Mutating a nanobody against a Cytophagales thymidylate synthase

The target is thymidylate synthase from Cytophagales, possibly just one domain of it: MSTKYKLSDQQVSTSFSEESVILNHTKGTYYNLNEVGTLIWNVLQKQEADAPFLAEKVAEEYDVSAHECLPDIQSVLDDLVNEQLVEKIQ

The starting binder is a nanobody (VHH): EVQLVESGGGLVQPGRSLTLSCAASGFTVGLAVMGWYRQAPGKQRELVAAIYRDKTNYADSVKGRFTISRDNAKNSIYLQMNSLRPEDTALYYCAAQPLYSIRDKTYWGQGTQVTVSS

The two are predicted to dock like this:
Amino acid sequence: MSTKYKLSDQQVSTSFSEESVILNHTKGTYYNLNEVGTLIWNVLQKQEADAPFLAEKVAEEYDVSAHECLPDIQSVLDDLVNEQLVEKIQ
Amino acid sequence: EVQLVESGGGLVQPGRSLTLSCAASGFTVGLAVMGWYRQAPGKQRELVAAIYRDKTNYADSVKGRFTISRDNAKNSIYLQMNSLRPEDTALYYCAAQPLYSIRDKTYWGQGTQVTVSS
Repeated sequence: MSTKYKLSDQQVSTSFSEESVILNHTKGTYYNLNEVGTLIWNVLQKQEADAPFLAEKVAEEYDVSAHECLPDIQSVLDDLVNEQLVEKIQ
Repeated sequence: EVQLVESGGGLVQPGRSLTLSCAASGFTVGLAVMGWYRQAPGKQRELVAAIYRDKTNYADSVKGRFTISRDNAKNSIYLQMNSLRPEDTALYYCAAQPLYSIRDKTYWGQGTQVTVSS
């Protein structure tokens, strides 16, 4: 369980408060992240991270445990990878 | 897959109480905006109550009578309905909007019927 993730070079993004707007400039599509997605996005802007690390960061801000929210974190990471906004590091 | 399963509806007399439950799976209720909506025959679906982190919101018509709550351990939300009136008769739906979506998406349950009648 140590797959790490990083932001793709196929996107540009900006954050407003607790939301982010992302352009996949290869596909020409825009995405909006709400507050939990933006928290994850902001971590990945500063460092590579795996899902357990991101779940711990979410648990610091929300009334959830890292264990209970890990599947949620994996779900959003999968969506970001599928849209080529985030890449897996093997 | 996301599932929302409502329960607790029924036929009750005016002035009585009911508690609705919504068990969620496929996401964590603490990472979503959770809500109860209702739809009476011939009317549009309307928001009844919502819960988001530590904040709650109520329709004016139910304020003071209905209480929404969340139980993170059971991954569930509830609607306590007191002082029920005939106009509260409706199909009640649980709804969820995860706070980590990259696409706006609302998930809906099948609904549970509440009928308030003499």

Every structure and binding effect here is computed, not measured. Numbering is sequential along each chain and follows no antibody scheme.

The site is largely helical, with hydrophobic side chains set among acidic ones. In the binder's CDR1, T28 hydrogen-bonds to target E68 and D72, while L31 lies against target V58, Y62, V64 and D72. CDR2 meets target E35, E61 and Y62, and framework N72 hydrogen-bonds to target D63. CDR3 runs past target N34 and V36 toward L80 and E83. Each mutant is compared with its parent, the best design up to that point.

1. Adding R53K/I102V should make binding far weaker. In the parent, R53 forms a salt bridge with target E35, and I102 nestles among target Y31, L33, D79 and L80. The mutant cannot be placed reliably. Valine may underfill that patch, but either mutation could be responsible.

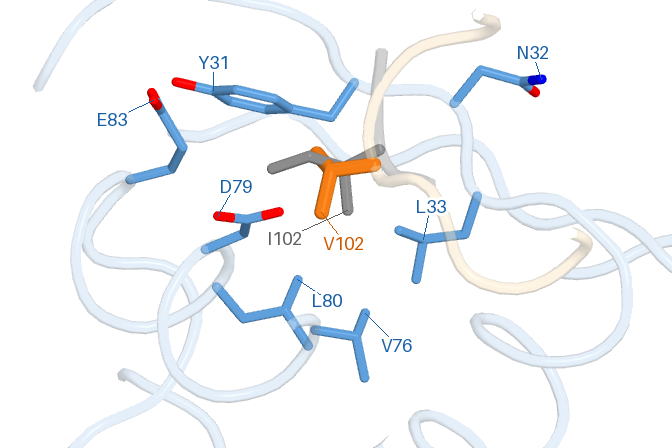
I102V near target Y31, L33, D79 and L80, with the old side chain gray, the new one orange and target residues blue. Here and below, any dashes link polar atoms that lie close in one sampled model; only those that persist from model to model count as bonds in the text.

2. Y52S/Q97K is predicted to improve target engagement, and becomes the parent. Serine gives up the tyrosine's hydrogen bond and packing with target E35, while binder R53 switches its salt bridge from target E35 to E61. Position 97 makes no lasting contact either way. A freer R53 or extra positive charge near an acidic site might help, but the mutations are not separated.

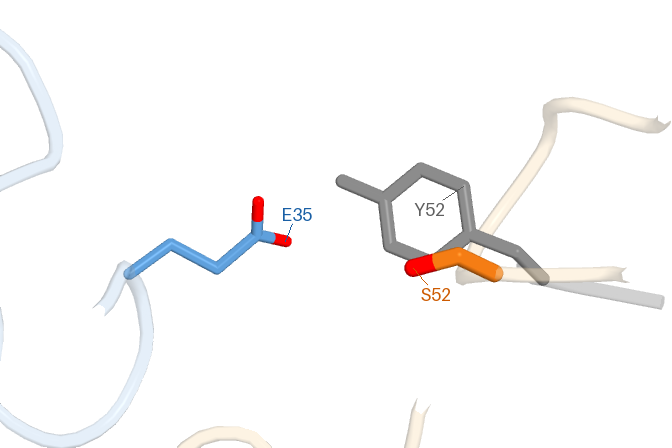
Y52S beside target E35.

3. With T28Y, modelled binding is far worse than the parent's. Tyrosine lies against target V64, E68 and C69 and keeps the backbone hydrogen bond to target D72, but the threonine hydroxyl's bond to D72 is gone. Added packing apparently cannot replace that short polar link.

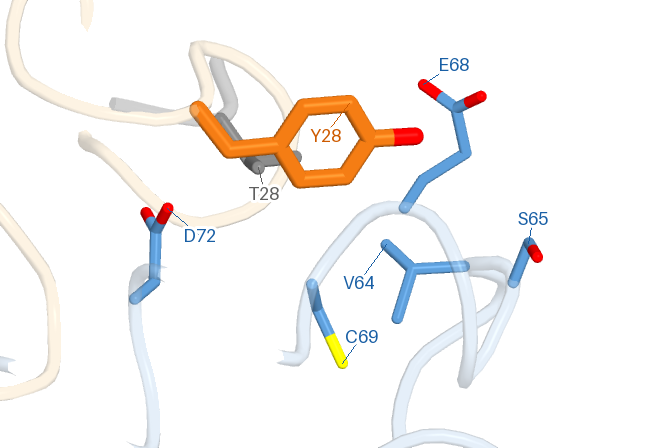
T28Y among target V64, E68, C69 and D72.

4. Between F27K/T28E and the parent, the predicted advantage lies heavily with the parent. The mutant has no dependable pose. F27 only grazes target D72, whereas T28 hydrogen-bonds to it, so glutamate could bring like charges together. Losing the phenylalanine may matter as well.

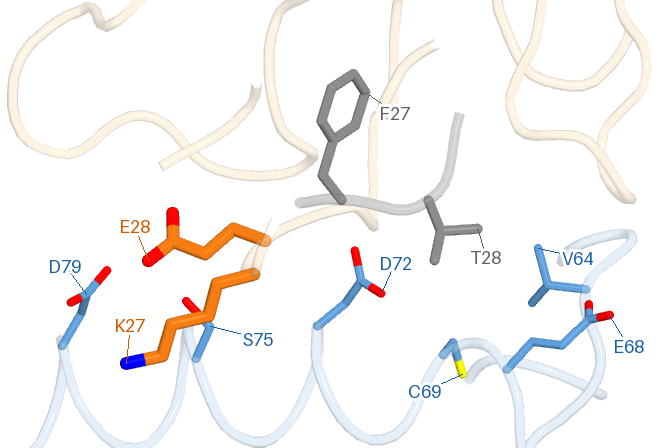
F27K/T28E laid onto the parent's pose, near target E68, D72 and S75.

5. F27N alone should weaken binding greatly, and again the binder finds no convincing placement. The ring's slight contact with target D72 does not explain this. Perhaps F27 supports the CDR1 conformation that presents T28 and L31.

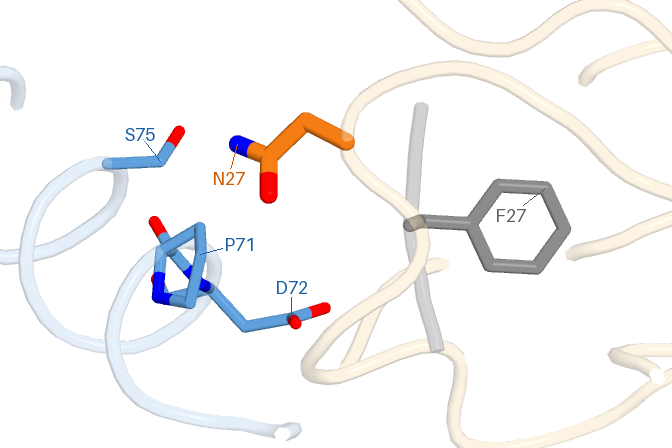
F27N laid onto the parent's pose, near target P71, D72 and S75.

6. R53K/L99H reduces predicted engagement. Lysine reproduces the arginine's contacts with target E61 and Y62. Histidine retains the leucine's contacts with target E35, V36 and G37 and adds a backbone bond to E35. Elsewhere, hydrogen bonds from binder N72 to target D63 and from binder Y100 to target N34 drop out, which may contribute.

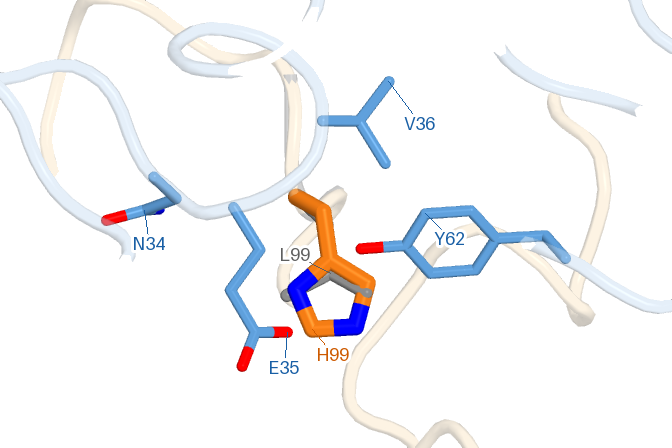
L99H beside target N34, E35, V36 and Y62.

7. After L99G, computed binding falls far below the parent's. Leucine rests against target E35 and V36 while its backbone hydrogen-bonds to those of V36 and G37; glycine merely skims the surface. Binder Y100 also loses its hold on target N34 and V36. Lost packing and a more flexible backbone probably loosen this stretch of CDR3.

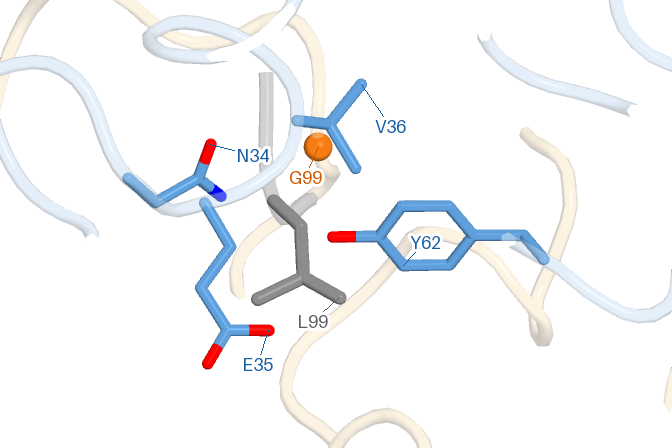
L99G beside target N34, E35, V36 and Y62.

8. For L31Y/L99R, the prediction strongly favors the parent. Both leucines normally cover hydrophobic surface, L31 around target V58 and V64, and L99 at target V36. Tyrosine may be too bulky and arginine too polar, but there is no trustworthy pose in which to check either idea.

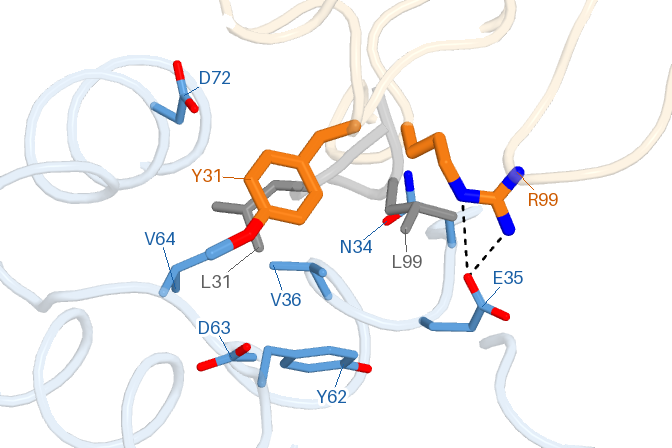
L31Y/L99R with target E35, V36, Y62, V64 and D72.

9. R103N should leave binding about the same, so it is not kept. The salt bridge to target D79 gives way to hydrogen bonds with the backbone of target N32, and binder T28 regains its bond to the target E68 backbone. A positive charge at 103 appears replaceable.

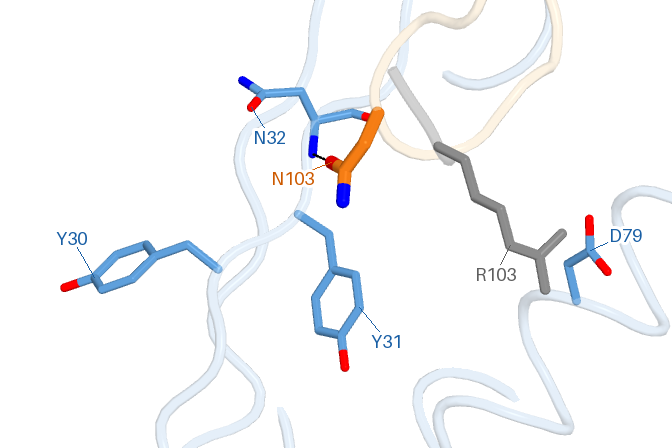
R103N near target Y30, Y31, N32 and D79.

10. L99H on its own lowers modelled engagement. Packing against target E35 and V36 persists and a backbone bond to E35 appears, so the contacts do not explain the loss. Partly burying a polar imidazole may cost more than burying leucine. L99H could thus account for the setback in mutant 6.

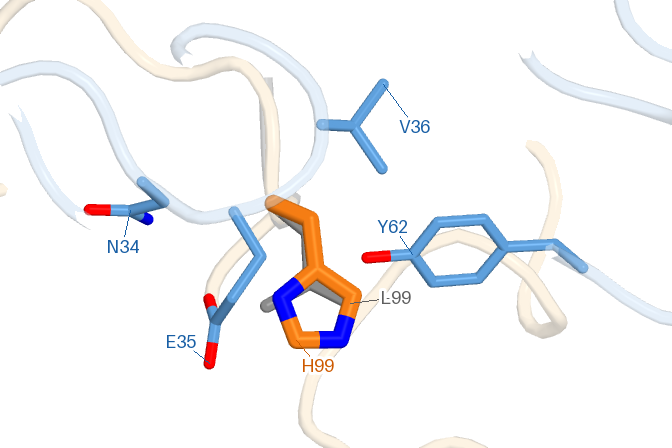
L99H with target N34, E35, V36 and Y62.

11. With R53S/L99A, binding is expected to be far worse than the parent's. Serine still touches target Y62 but loses the arginine's bonds to E61. Alanine touches target V36 but loses the E35 packing and the backbone bonds to V36 and G37. Given L99G, shortening residue 99 is a plausible cause, though R53S may share the blame.

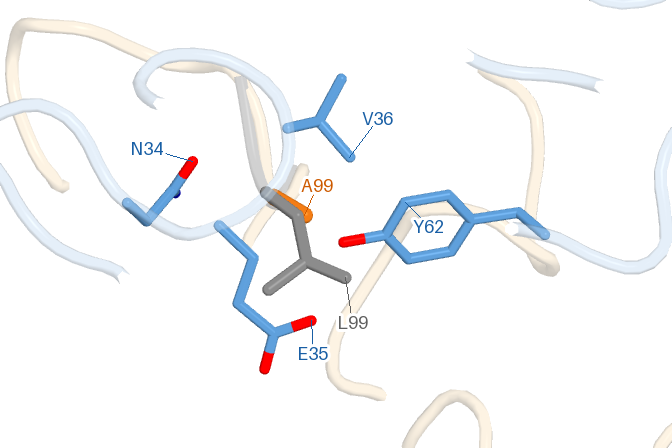
L99A beside target N34, E35, V36 and Y62.

12. Set against the parent, L31Q/L99N is at a large predicted disadvantage. Polar amides replace the leucines covering target V58, Y62, V64 and V36, and the binding mode becomes uncertain. Amides are costly to strip of water and probably suit these surfaces poorly, although their separate effects are unknown.

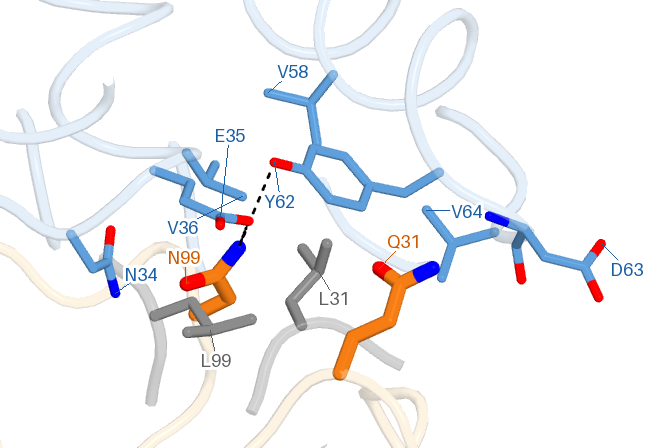
L31Q/L99N with target E35, V36, V58, Y62 and V64.

13. Adding R103F should tighten binding, and this mutant becomes the parent. The ring trades the salt bridge to target D79 for packing against D79 and E83, while the backbones of binder P98 and Y100 release target N34. Asparagine only matched arginine here, so the gain probably comes from covering the helix surface. Even acidic side chains offer methylene groups for a ring to rest on.

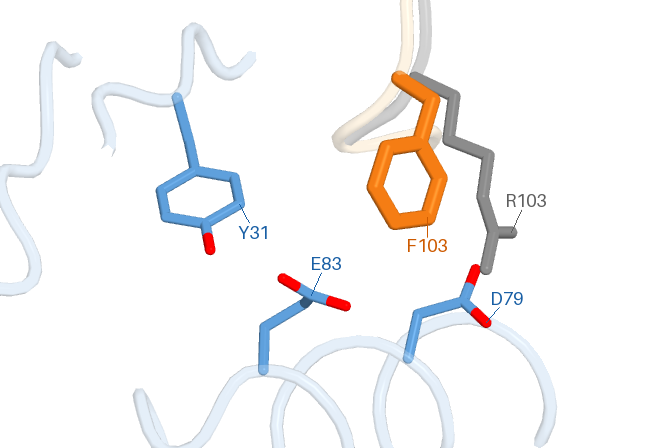
R103F near target Y31, D79 and E83.

14. R53N/P98L leaves predicted engagement comparable to the parent's and is not carried forward. Asparagine stays against target Y62 but loses the salt bridge and hydrogen bond to E61. Residue 98 only brushes target N34, before and after. Either the E61 bonds are worth little or P98L offsets their loss.

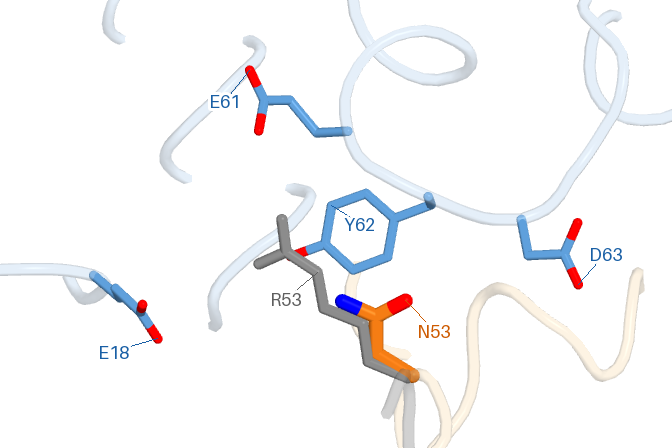
R53N near target E18, E61, Y62 and D63.

15. After V33S/P98L, computed binding is better than the parent's, and both mutations are kept. Position 33 has no persistent target contact and 98 still just brushes target N34, so the contacts offer no explanation. An effect on loop shape is possible, but neither mutation is tested alone.

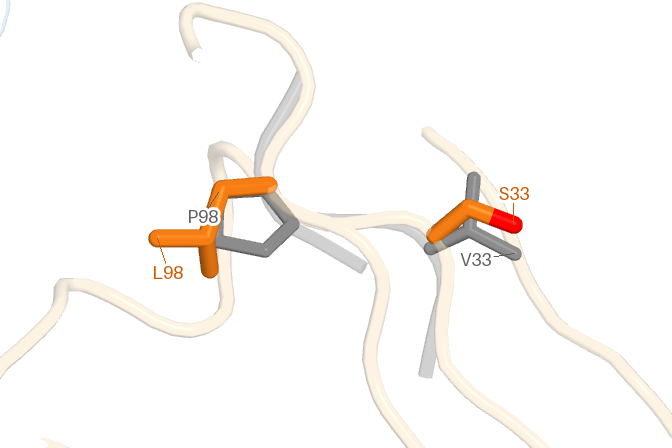
V33S/P98L, with no target residue close enough to be drawn.

16. Comparing Y100L with the new parent, the prediction favors the parent by a wide margin. Leucine keeps the packing against target V36, D72 and V76 and reaches I40 and I73, but cannot replace the tyrosine's hydrogen bond to D72. Binder L99 also loses its backbone bond to target V36, and R53 its bridge to target E61. The ring and hydroxyl seem to seat CDR3 in a way that hydrophobic contact alone does not.

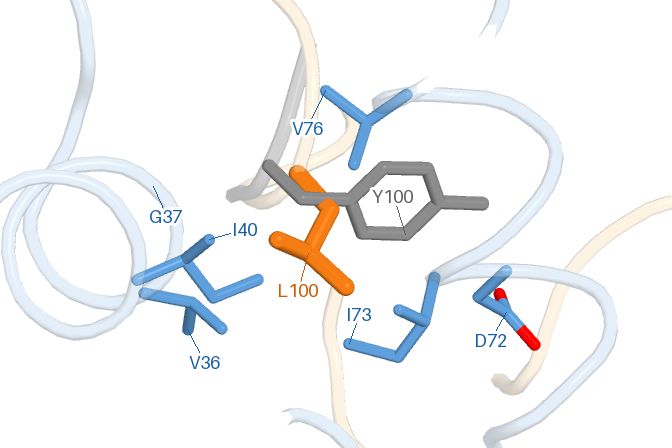
Y100L among target V36, I40, D72, I73 and V76.

17. S52T/L99D should make binding weaker. Threonine loses only a glancing contact with target E35. Aspartate loses the packing against target E35 and the backbone bond to V36, and binder R53 no longer bridges to target E61. A carboxylate next to E35 is the likelier problem, though it is not isolated.

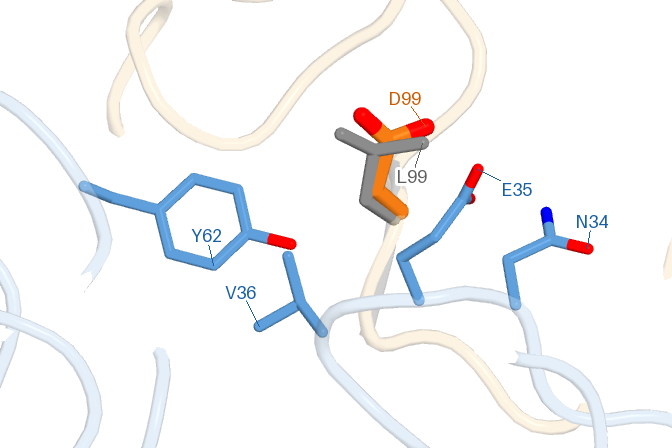
L99D beside target N34, E35, V36 and Y62.

18. T28R/S101F sharply reduces modelled engagement. Arginine lies along target E68 and D72 without forming a salt bridge, and the threonine's side-chain hydrogen bonds vanish. Residue 101 remains marginal to the interface, while binder F103 loses its packing against target D79. The loss at 28 echoes T28Y, but S101F may also disturb CDR3.

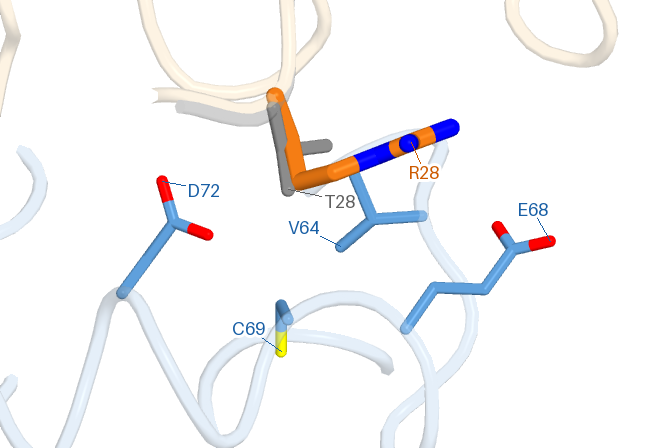
T28R among target V64, E68, C69 and D72.

The best design is mutant 15, which carries V33S/Y52S/Q97K/P98L/R103F and is predicted, with a confidently modelled interface, to bind far better than the start: EVQLVESGGGLVQPGRSLTLSCAASGFTVGLASMGWYRQAPGKQRELVAAISRDKTNYADSVKGRFTISRDNAKNSIYLQMNSLRPEDTALYYCAAKLLYSIFDKTYWGQGTQVTVSS

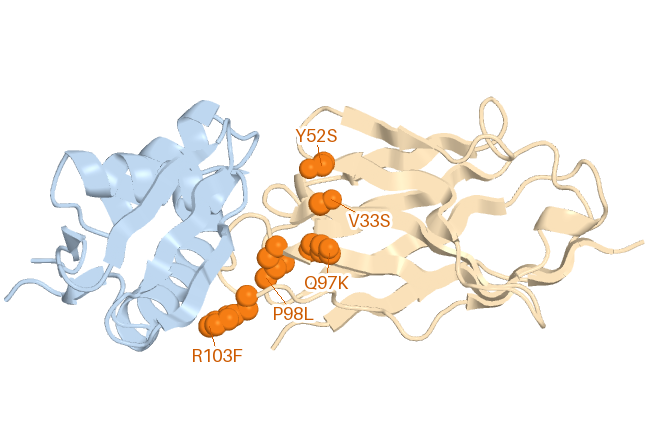
The final complex, with the target pale blue, the binder pale orange and the side chains that differ from the start as orange spheres.

Against this target, the predictions favor hydrophobic packing framed by well-placed hydrogen bonds. The clearest preferences in the binder are T28 and Y100, whose hydroxyls bond to target D72; L99, which covers target V36 and bonds to the backbone there; and F103, resting against target D79 and E83. Aliphatic L31 and I102 fill the flanking hydrophobic patches and look worth keeping, though each is only mutated alongside another position. Binder N72 holds target D63, and R53 bridges to target E18 and E61, although the need for arginine is less certain.

The predictions also favor keeping F27 and adopting the pairs Y52S/Q97K and V33S/P98L, despite their scant direct contact in the final design. They disfavor bulky residues at 28, leucine in place of tyrosine at 100, and small, polar or charged replacements at 99. Acidic as the site is, fit appears to count for more than added positive charge.